The target was a type II toxin-antitoxin system RelE/ParE family toxin from Sessilibacter corallicola.

Target sequence: MDSSPAYILTSTAERDFRNAKRWSNKRWGKEQTRFYFKELDKAANYIAENHESIARKDYLTGSTGLGVYPAKEHYIIYISVDRKTIIIVALIRQSCDVPAILEANNFRISREIAEIRTLLRSEDTTDVM

Starting minibinder sequence: DRERIVRLLRRYGGRNPERQRRILEDPAVFDRFAEAYRYVRRRSSGRRSPSALQLLSQALLAIQIADD

Predicted complex (target, then binder):
């Protein structure tokens, strides 16, 4: 297999990462934040590589079917696309009420996943390169 | 590469218009994004090309690691 594992961010996930960066910079400064985000990237790639083997934690995600993976002080919330690709749908601090947050945002999360799946189906892989 | 990156941002960046504008309109931000884009593209080399959405997502995260 020639390609590396991959992750795709929803708009909500992009915002969550930006907010986490601002939060971390404010609390600990740029050097600690750089290390923190290196660890988040490592975790995201690990999930993409291993998501078929990661046990679901239904007590955190309820019946949404979303995966949850602890990374430093956050949970990465994701869903599988294929063997090597995931969609990251949210980044939620571990101190938060994850089930409540996911329930409150269920419609937006579902819509954003559908948008990405549609874009992937229409994408011309030769055009990107 | 600049034209290719601009097409990527226009095609897929509408999901976050403020981000798209910031990258396209600030040369310093554009250059950092372009560097991250090239890095991710090199890492993903192989028989299959990475998807545009993969490149966008991973380049955005790489910017956050490298530049702040």
């Amino acid at each position: 297999m020639d390609s590396s594992p991959a992750y795709i961010l929803t708009s909500t996930a992009e915002r969550d990462f930006r907010n986490a960066k601002r939060w971390s910079n404010k609390r600990w400064g740029k050097e600690q934040t750089r290390f923190y985000f290196k660890e988040l990237d490592k975790a995201a790639n690990y999930i993409a590589e291993n998501h078929e083997s990661i046990a679901r934690k239904d007590y955190l995600t309820g019946s949404t079917g979303l995966g949850v993976y602890p990374a430093k002080e956050h949970y990465i919330i994701y869903i599988s696309v294929d063997r090597k690709t995931i969609i990251i749908v949210a980044l939620i601090r571990q101190s938060c009420d994850v089930p409540a947050i996911l329930e409150a945002n269920n419609f937006r999360i579902s819509r954003e996943i559908a948008e990405i799946r549609t874009l992937l189906r229409s994408e011309d892989t030769t055009d990107v390169m | 590469d600049r034209e290719r990156i601009v097409r990527l941002l226009r095609r897929y960046g509408g999901r976050n218009p403020e981000r798209q504008r910031r990258i396209l309109e600030d040369p310093a931000v554009f250059d950092r994004f372009a560097e991250a884009y090239r890095y991710v593209r090199r890492r993903s080399s192989g028989r299959r090309s990475p998807s545009a959405l993969q490149l966008l997502s991973q380049a955005l995260l790489a910017i956050q690691i490298a530049d702040d």

None of these binders was made or assayed, and every structure and binding effect described is a prediction.

## Variant 1: Leu60→Phe

Leu60→Phe, in the binder's fourth helix, left predicted binding about unchanged. Leucine had rested against target Glu14, and the larger ring reached target Leu9 as well. Binder Arg15, however, lost its hydrogen bond to the Leu9 backbone and its salt bridge to Glu14, which may have offset the gain. The starting design remained the current lead.

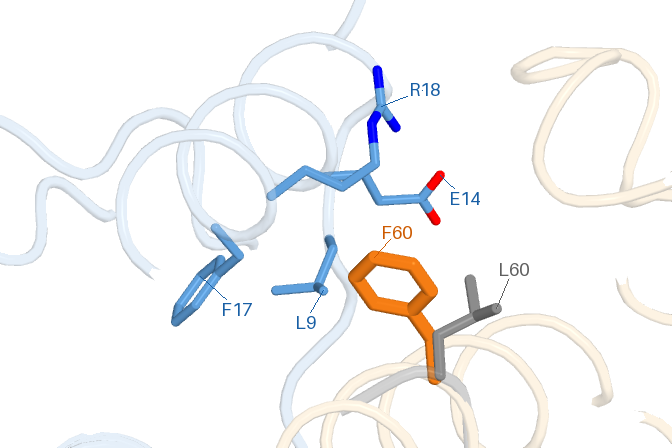
Leu60→Phe, with the old side chain in gray, the new one in orange and target Leu9, Glu14, Phe17 and Arg18 in blue. Throughout, dashed lines are the polar contacts of just the one model drawn; a bond that most other predictions lack is treated as absent in the text.

## Variant 2: Ser45→His, Ser51→Lys, Ser57→Glu

The loop mutations Ser45→His and Ser51→Lys, with Ser57→Glu in helix 4, gave a variant inferior by the score. Of the three serines, only Ser57 had been closely engaged, lying against target Ile8 and Leu9 and hydrogen-bonding to the Leu9 backbone. A longer, charged side chain may not have fitted there, but the variant could not be placed reliably, and no single mutation could be blamed.

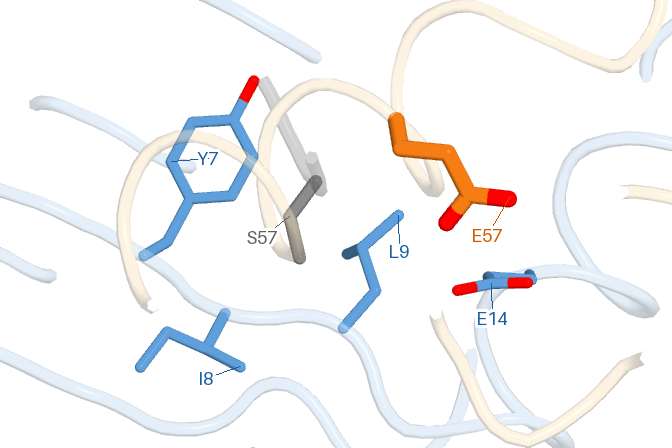
Ser57→Glu beside target Tyr7, Ile8, Leu9 and Glu14, with the variant laid onto the earlier design's pose.

## Variant 3: Gln58→Ile

With Gln58→Ile in helix 4, the binder was predicted to bind far more weakly. Glutamine had lain against target Tyr7, and no dependable model of the complex emerged without it. Isoleucine, branched near the backbone and unable to form side-chain hydrogen bonds, perhaps lacked the reach or polarity this site required.

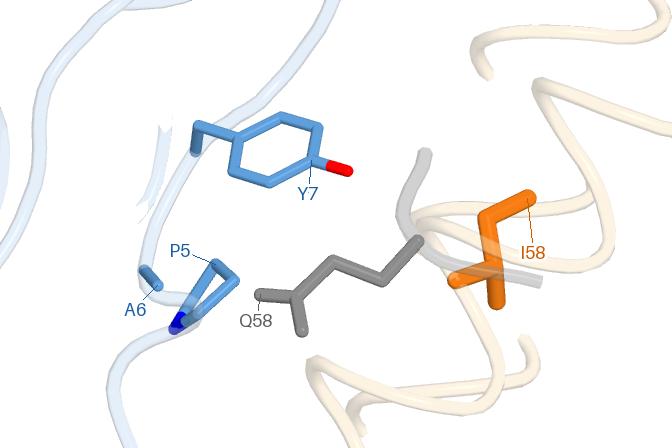
Gln58→Ile next to target Pro5, Ala6 and Tyr7.

## Variant 4: Leu53→Met, Ile65→Val, Asp68→Glu

Leu53→Met and Ile65→Val in helix 4, with Asp68→Glu at the C-terminus, proved inferior by the score. Binder Leu53 had nestled among target Ile8, Leu119 and Leu120, Ile65 had met target Phe37, Lys38 and Asp41, and Asp68 had paired with target Lys21. Each mutation preserved chemical character, suggesting that shape or length mattered somewhere, but the modelled complex was too uncertain to show where.

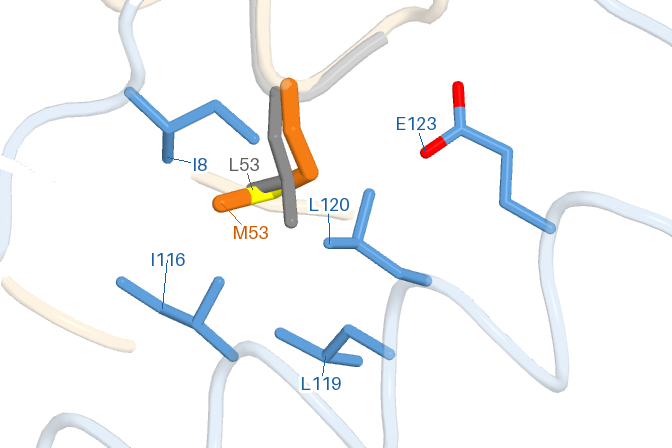
Leu53→Met among target Ile8, Ile116, Leu119, Leu120 and Glu123.

## Variant 5: Asn16→Tyr

The variant carrying Asn16→Tyr, in the loop after helix 1, was predicted to bind more tightly and became the current lead. Asparagine had only grazed target Glu14 and Arg18. Tyrosine lay against target Ser11 and Glu14 and hydrogen-bonded to the Leu9 backbone, so its broad ring and polar tip probably filled an underused site.

Nearby, binder Arg15 gave up its own bond to Leu9 and gained a salt bridge to target Glu115, while binder Glu18 paired with target Arg18. Helix 1 lost packing against target Leu119 and Met129.

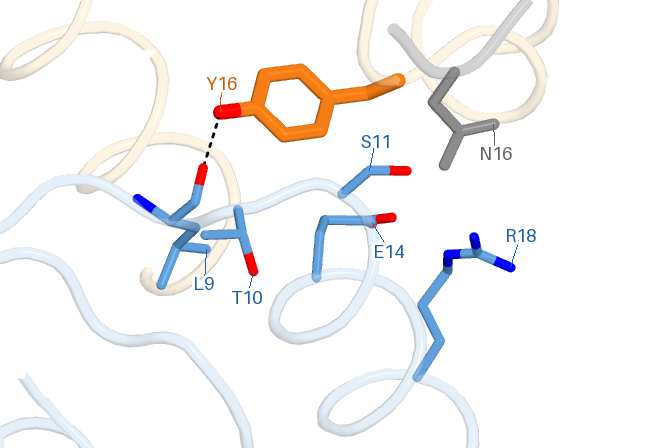
Asn16→Tyr with target Leu9, Thr10, Ser11, Glu14 and Arg18.

## Variant 6: Tyr16→Gln, Ala52→Gly, Leu61→Asn

Combining Tyr16→Gln with Ala52→Gly and Leu61→Asn in helix 4 made the design far inferior by the score. It removed the newly gained ring and put a polar amide where binder Leu61 had met target Tyr7, Phe17, Phe37 and Asp41, a largely aromatic patch. Glycine may also have loosened the helix. No trustworthy placement resulted, and these possible costs could not be separated.

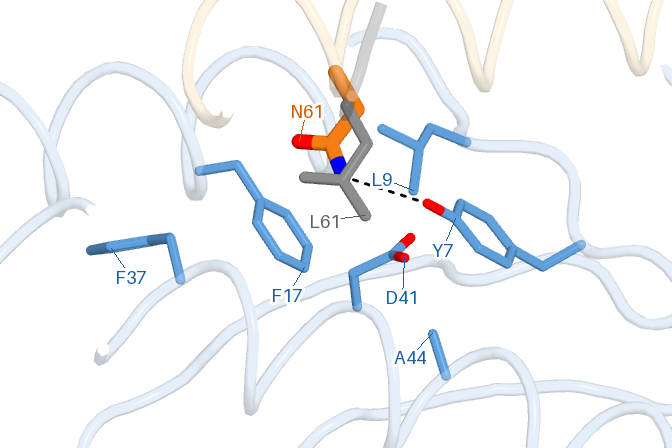
Leu61→Asn facing target Tyr7, Phe17, Phe37 and Asp41.

## Variant 7: Ser45→Phe, Gln58→Leu, Gln64→Trp

Far weaker binding was predicted for Ser45→Phe in a loop together with Gln58→Leu and Gln64→Trp in helix 4. In the current lead, Ser45 hydrogen-bonded to target Ser4 and Gln58 to the backbone of target Tyr7, while Gln64 fitted against target Lys21 and Phe37. Lost hydrogen bonds and excess bulk were both plausible causes, although the variant's own contacts could not be established.

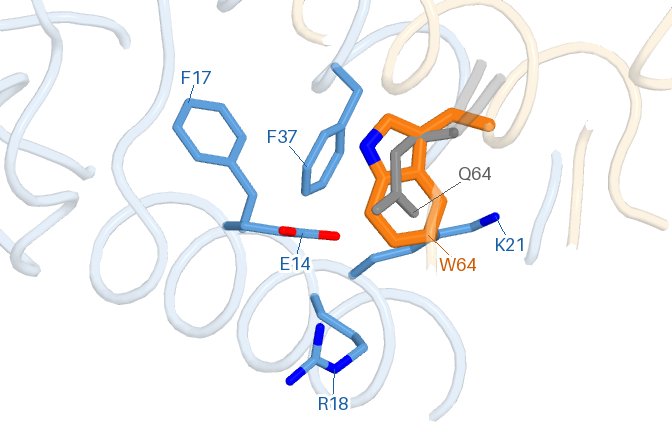
Gln64→Trp near target Phe17, Arg18, Lys21 and Phe37.

## Variant 8: Arg19→Tyr

Arg19→Tyr, in helix 2, was inferior to the current lead by the score. Tyrosine still touched target Glu14 and Arg18 but could not keep arginine's salt bridge to Glu14. Losing that polar link apparently outweighed any relief from the like charge of Arg18. Farther away, binder Gln54 lost contact with target Ile8 and its hydrogen bond to target Thr85.

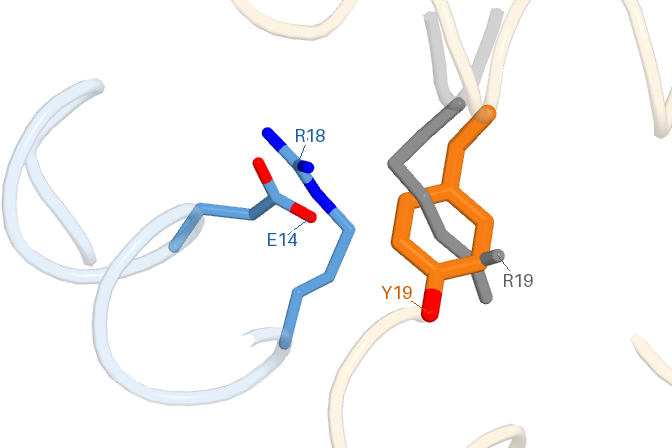
Arg19→Tyr beside target Glu14 and Arg18.

## Variant 9: Ile65→Gln

Ile65→Gln, at the end of helix 4, was superior by the score and was carried forward. Glutamine kept the packing against target Phe37 and Lys38 but not Asp41. An amide may have suited this charged rim of the aromatic patch better than a hydrocarbon, though it formed no new hydrogen bond. Elsewhere, binder Arg15 gained contact with target Ile116, and binder Gln58 lost its bond to the target Tyr7 backbone.

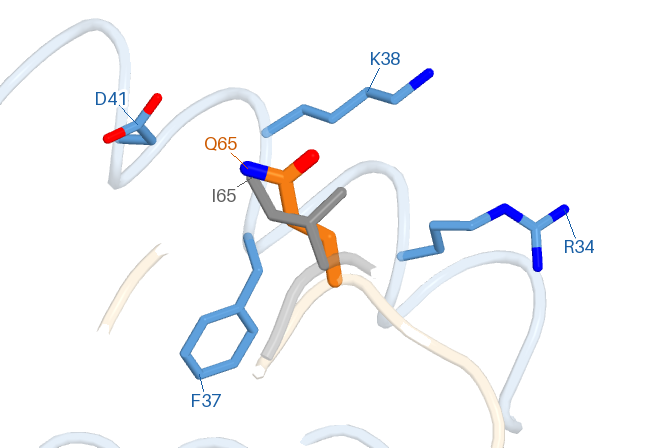
Ile65→Gln with target Arg34, Phe37, Lys38 and Asp41.

## Variant 10: Arg19→Ile

After Arg19→Ile in helix 2, the design was predicted to bind far more weakly. Arginine had spanned target Glu14 and Arg18, forming a salt bridge with the former. The new complex was poorly defined, but a short, nonpolar side chain could offer Glu14 no polar partner, a likely reason for the decline.

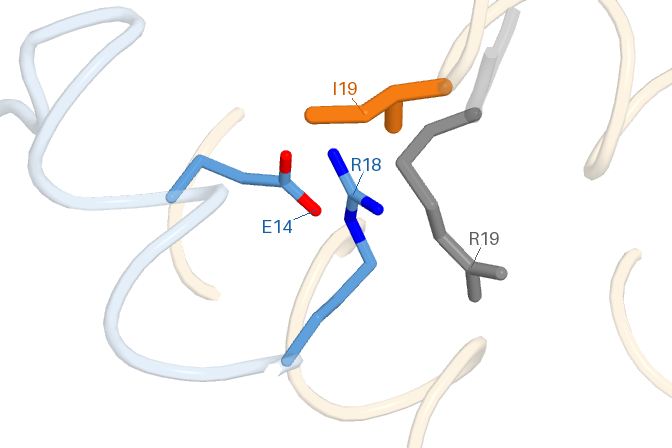
Arg19→Ile near target Glu14 and Arg18, with the variant superimposed on the earlier design's pose.

## Variant 11: Arg7→Glu, Tyr12→Glu, Tyr39→Ser

Arg7→Glu and Tyr12→Glu in helix 1, with Tyr39→Ser in helix 3, were together far inferior by the score. The contacts did not explain this: binder Arg7 had had no lasting partner, and the tyrosines had merely brushed target Glu123 and Asp41, respectively. With no credible complex to inspect, repulsion from the target's acidic C-terminal region and a destabilized binder fold both remained conjectures.

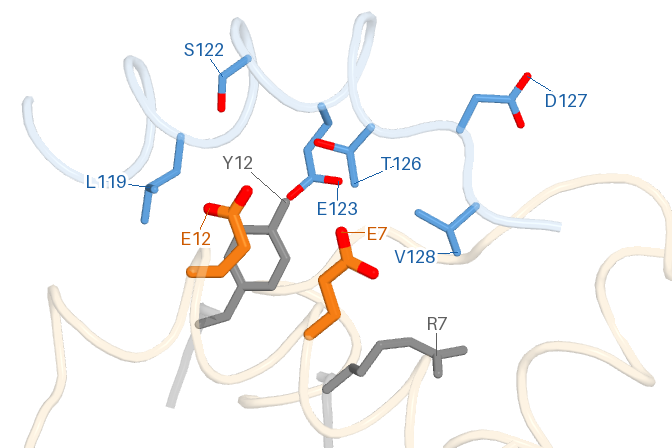
Tyr12→Glu and Arg7→Glu with target Leu119, Glu123, Asp127 and Val128.

## Variant 12: Gly46→Asn, Gln54→Met, Ile63→Gln

A variant joining the loop mutation Gly46→Asn to Gln54→Met and Ile63→Gln in helix 4 was predicted to bind more weakly. Methionine preserved the packing against target Ala6 and Ile8 but only leaned on target Thr85, where glutamine had made a hydrogen bond. Binder positions 46 and 63 had little target contact before or after. The salt bridges from binder Asp67 and Asp68 to target Arg34 and Lys21 also disappeared, so several polar losses may have contributed.

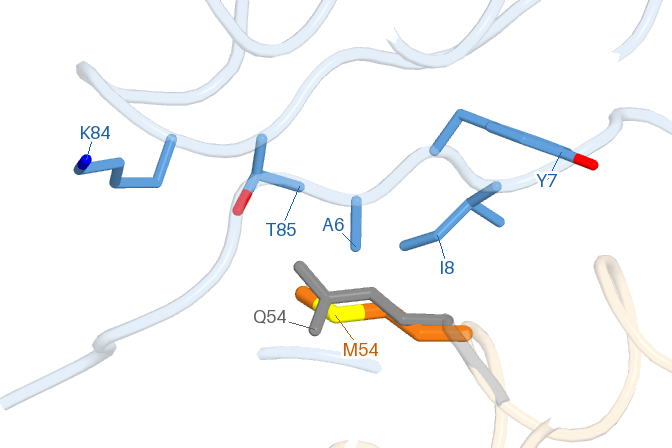
Gln54→Met beside target Ala6, Ile8 and Thr85.

## Variant 13: Arg15→Pro

Arg15→Pro, in the loop after helix 1, was superior by the score and gave the new current lead. The backbone hydrogen bond to target Ser11 survived. Arginine's salt bridge to target Glu115 and contact with Ile116 gave way to proline packing against Glu115 and Leu119. The compact ring may have fitted this surface while stiffening the loop that carried binder Tyr16.

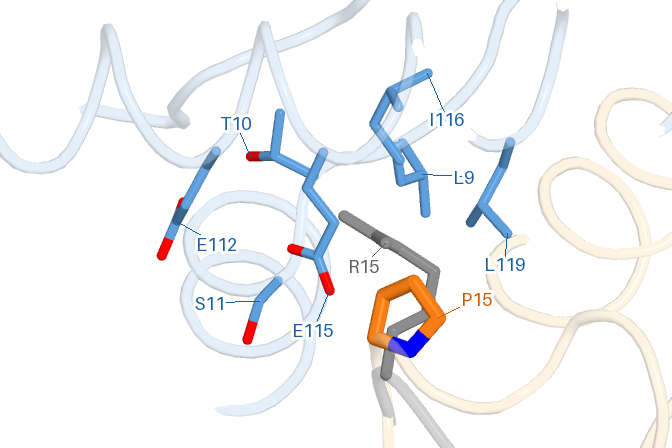
Arg15→Pro with target Ser11, Glu115, Ile116 and Leu119.

## Variant 14: Tyr12→His, Arg19→Gln, Ala66→Ser

Tighter binding was predicted for Tyr12→His in helix 1, Arg19→Gln in helix 2 and Ala66→Ser in the tail, and all three were kept. Histidine still lay against target Glu123, and serine retained the backbone hydrogen bond to target Lys21. Glutamine replaced the salt bridge to target Glu14 with a hydrogen bond and touched target Arg18 without bringing a like charge.

That compromise plausibly helped, but no variant isolated it. The gain came although binder Pro15 and Leu61 lost contact with target Glu115 and Asp41, respectively.

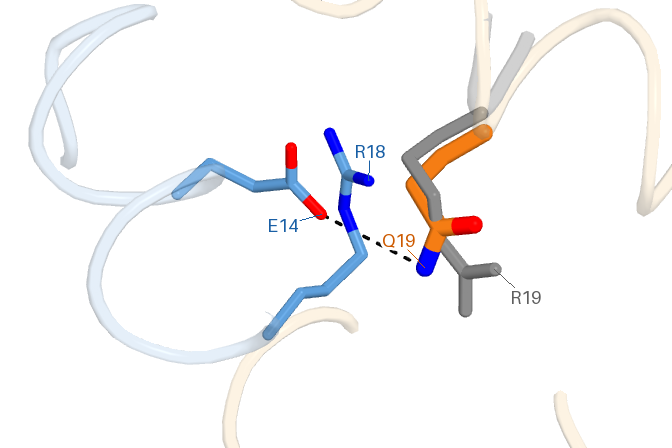
Arg19→Gln next to target Glu14 and Arg18.

## Variant 15: Arg48→Asn

Arg48→Asn, in the loop before helix 4, was about level with the current lead by the score and was not adopted. Arginine had skimmed target Ser4, whereas asparagine hydrogen-bonded to the backbone of target Asp2. Binder Gln19 and Leu61 also picked up packing against target Glu14 and Asp41. These additions brought no evident benefit, perhaps partly because a bond to a chain end, which is often mobile, was worth little.

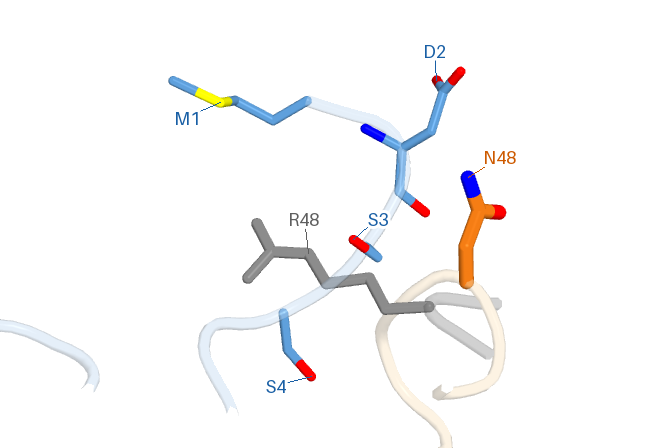
Arg48→Asn near target Met1, Asp2, Ser3 and Ser4.

## Variant 16: Tyr16→Asp, Gln19→Glu, Arg48→Ile

The loop mutations Tyr16→Asp and Arg48→Ile, with Gln19→Glu in helix 2, yielded a binder predicted to bind far more weakly. Binder Arg48 had been peripheral, but Tyr16 and Gln19 had both touched target Glu14. Two carboxylates there would probably have repelled it, and the tyrosine ring was gone too. This remained an inference, since the variant found no convincing position on the target.

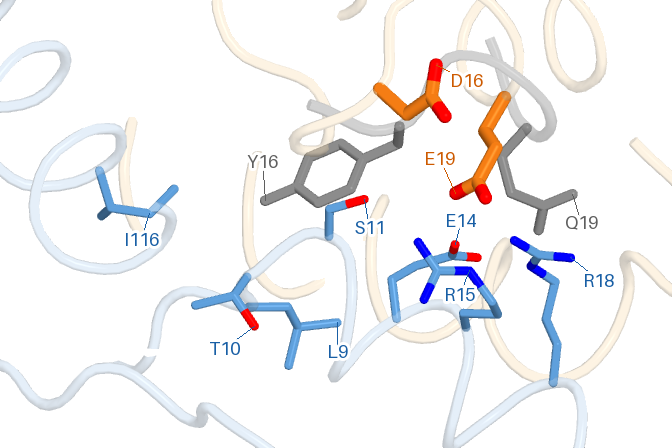
Tyr16→Asp and Gln19→Glu near target Leu9, Ser11, Glu14 and Arg18, with the variant laid onto the earlier design's pose.

## The resulting design

Variant 14 was the best overall, far superior to the starting design by the score and with a confidently modelled interface. It carried Tyr12→His, Arg15→Pro, Asn16→Tyr, Arg19→Gln, Ile65→Gln and Ala66→Ser.

Final sequence: DRERIVRLLRRHGGPYPEQQRRILEDPAVFDRFAEAYRYVRRRSSGRRSPSALQLLSQALLAIQQSDD

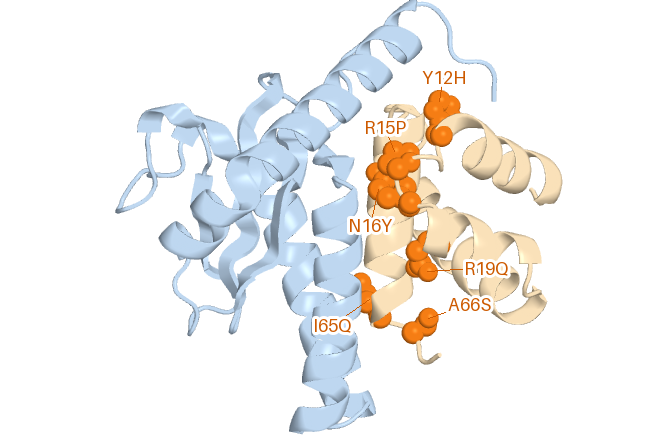
The whole final complex, with the target in pale blue, the binder in pale orange and the side chains that differ from the start as orange spheres.

## What the predictions favored

Binder helix 4 carried much of the interface. The predictions favored keeping Leu53 against target Ile8, Leu119 and Leu120, and Leu61 against target Tyr7, Phe17 and Phe37. They also favored polar Gln54, Ser57 and Gln58 along the target strand from Ala6 to Leu9, and Gln64 beside target Lys21. Of these binder residues, only Gln58 was mutated alone. Glutamine was preferred to isoleucine at binder position 65, and the acidic tail paired with target Lys21 and Arg34.

Around target Ser11 and Glu14, the favored binder had a rigid proline at 15 and, at 16, a tyrosine that both packed and hydrogen-bonded. Position 19 appeared to need a flexible hydrogen-bond donor for Glu14, though not necessarily a charged one.

The predictions disfavored isoleucine at binder positions 19 and 58 and tyrosine at 19. Less certainly, because the mutations came in groups, they argued against acidic residues facing target Glu14 or Glu123, a polar residue in the aromatic patch, and hydrophobic replacements for hydrogen-bonding side chains.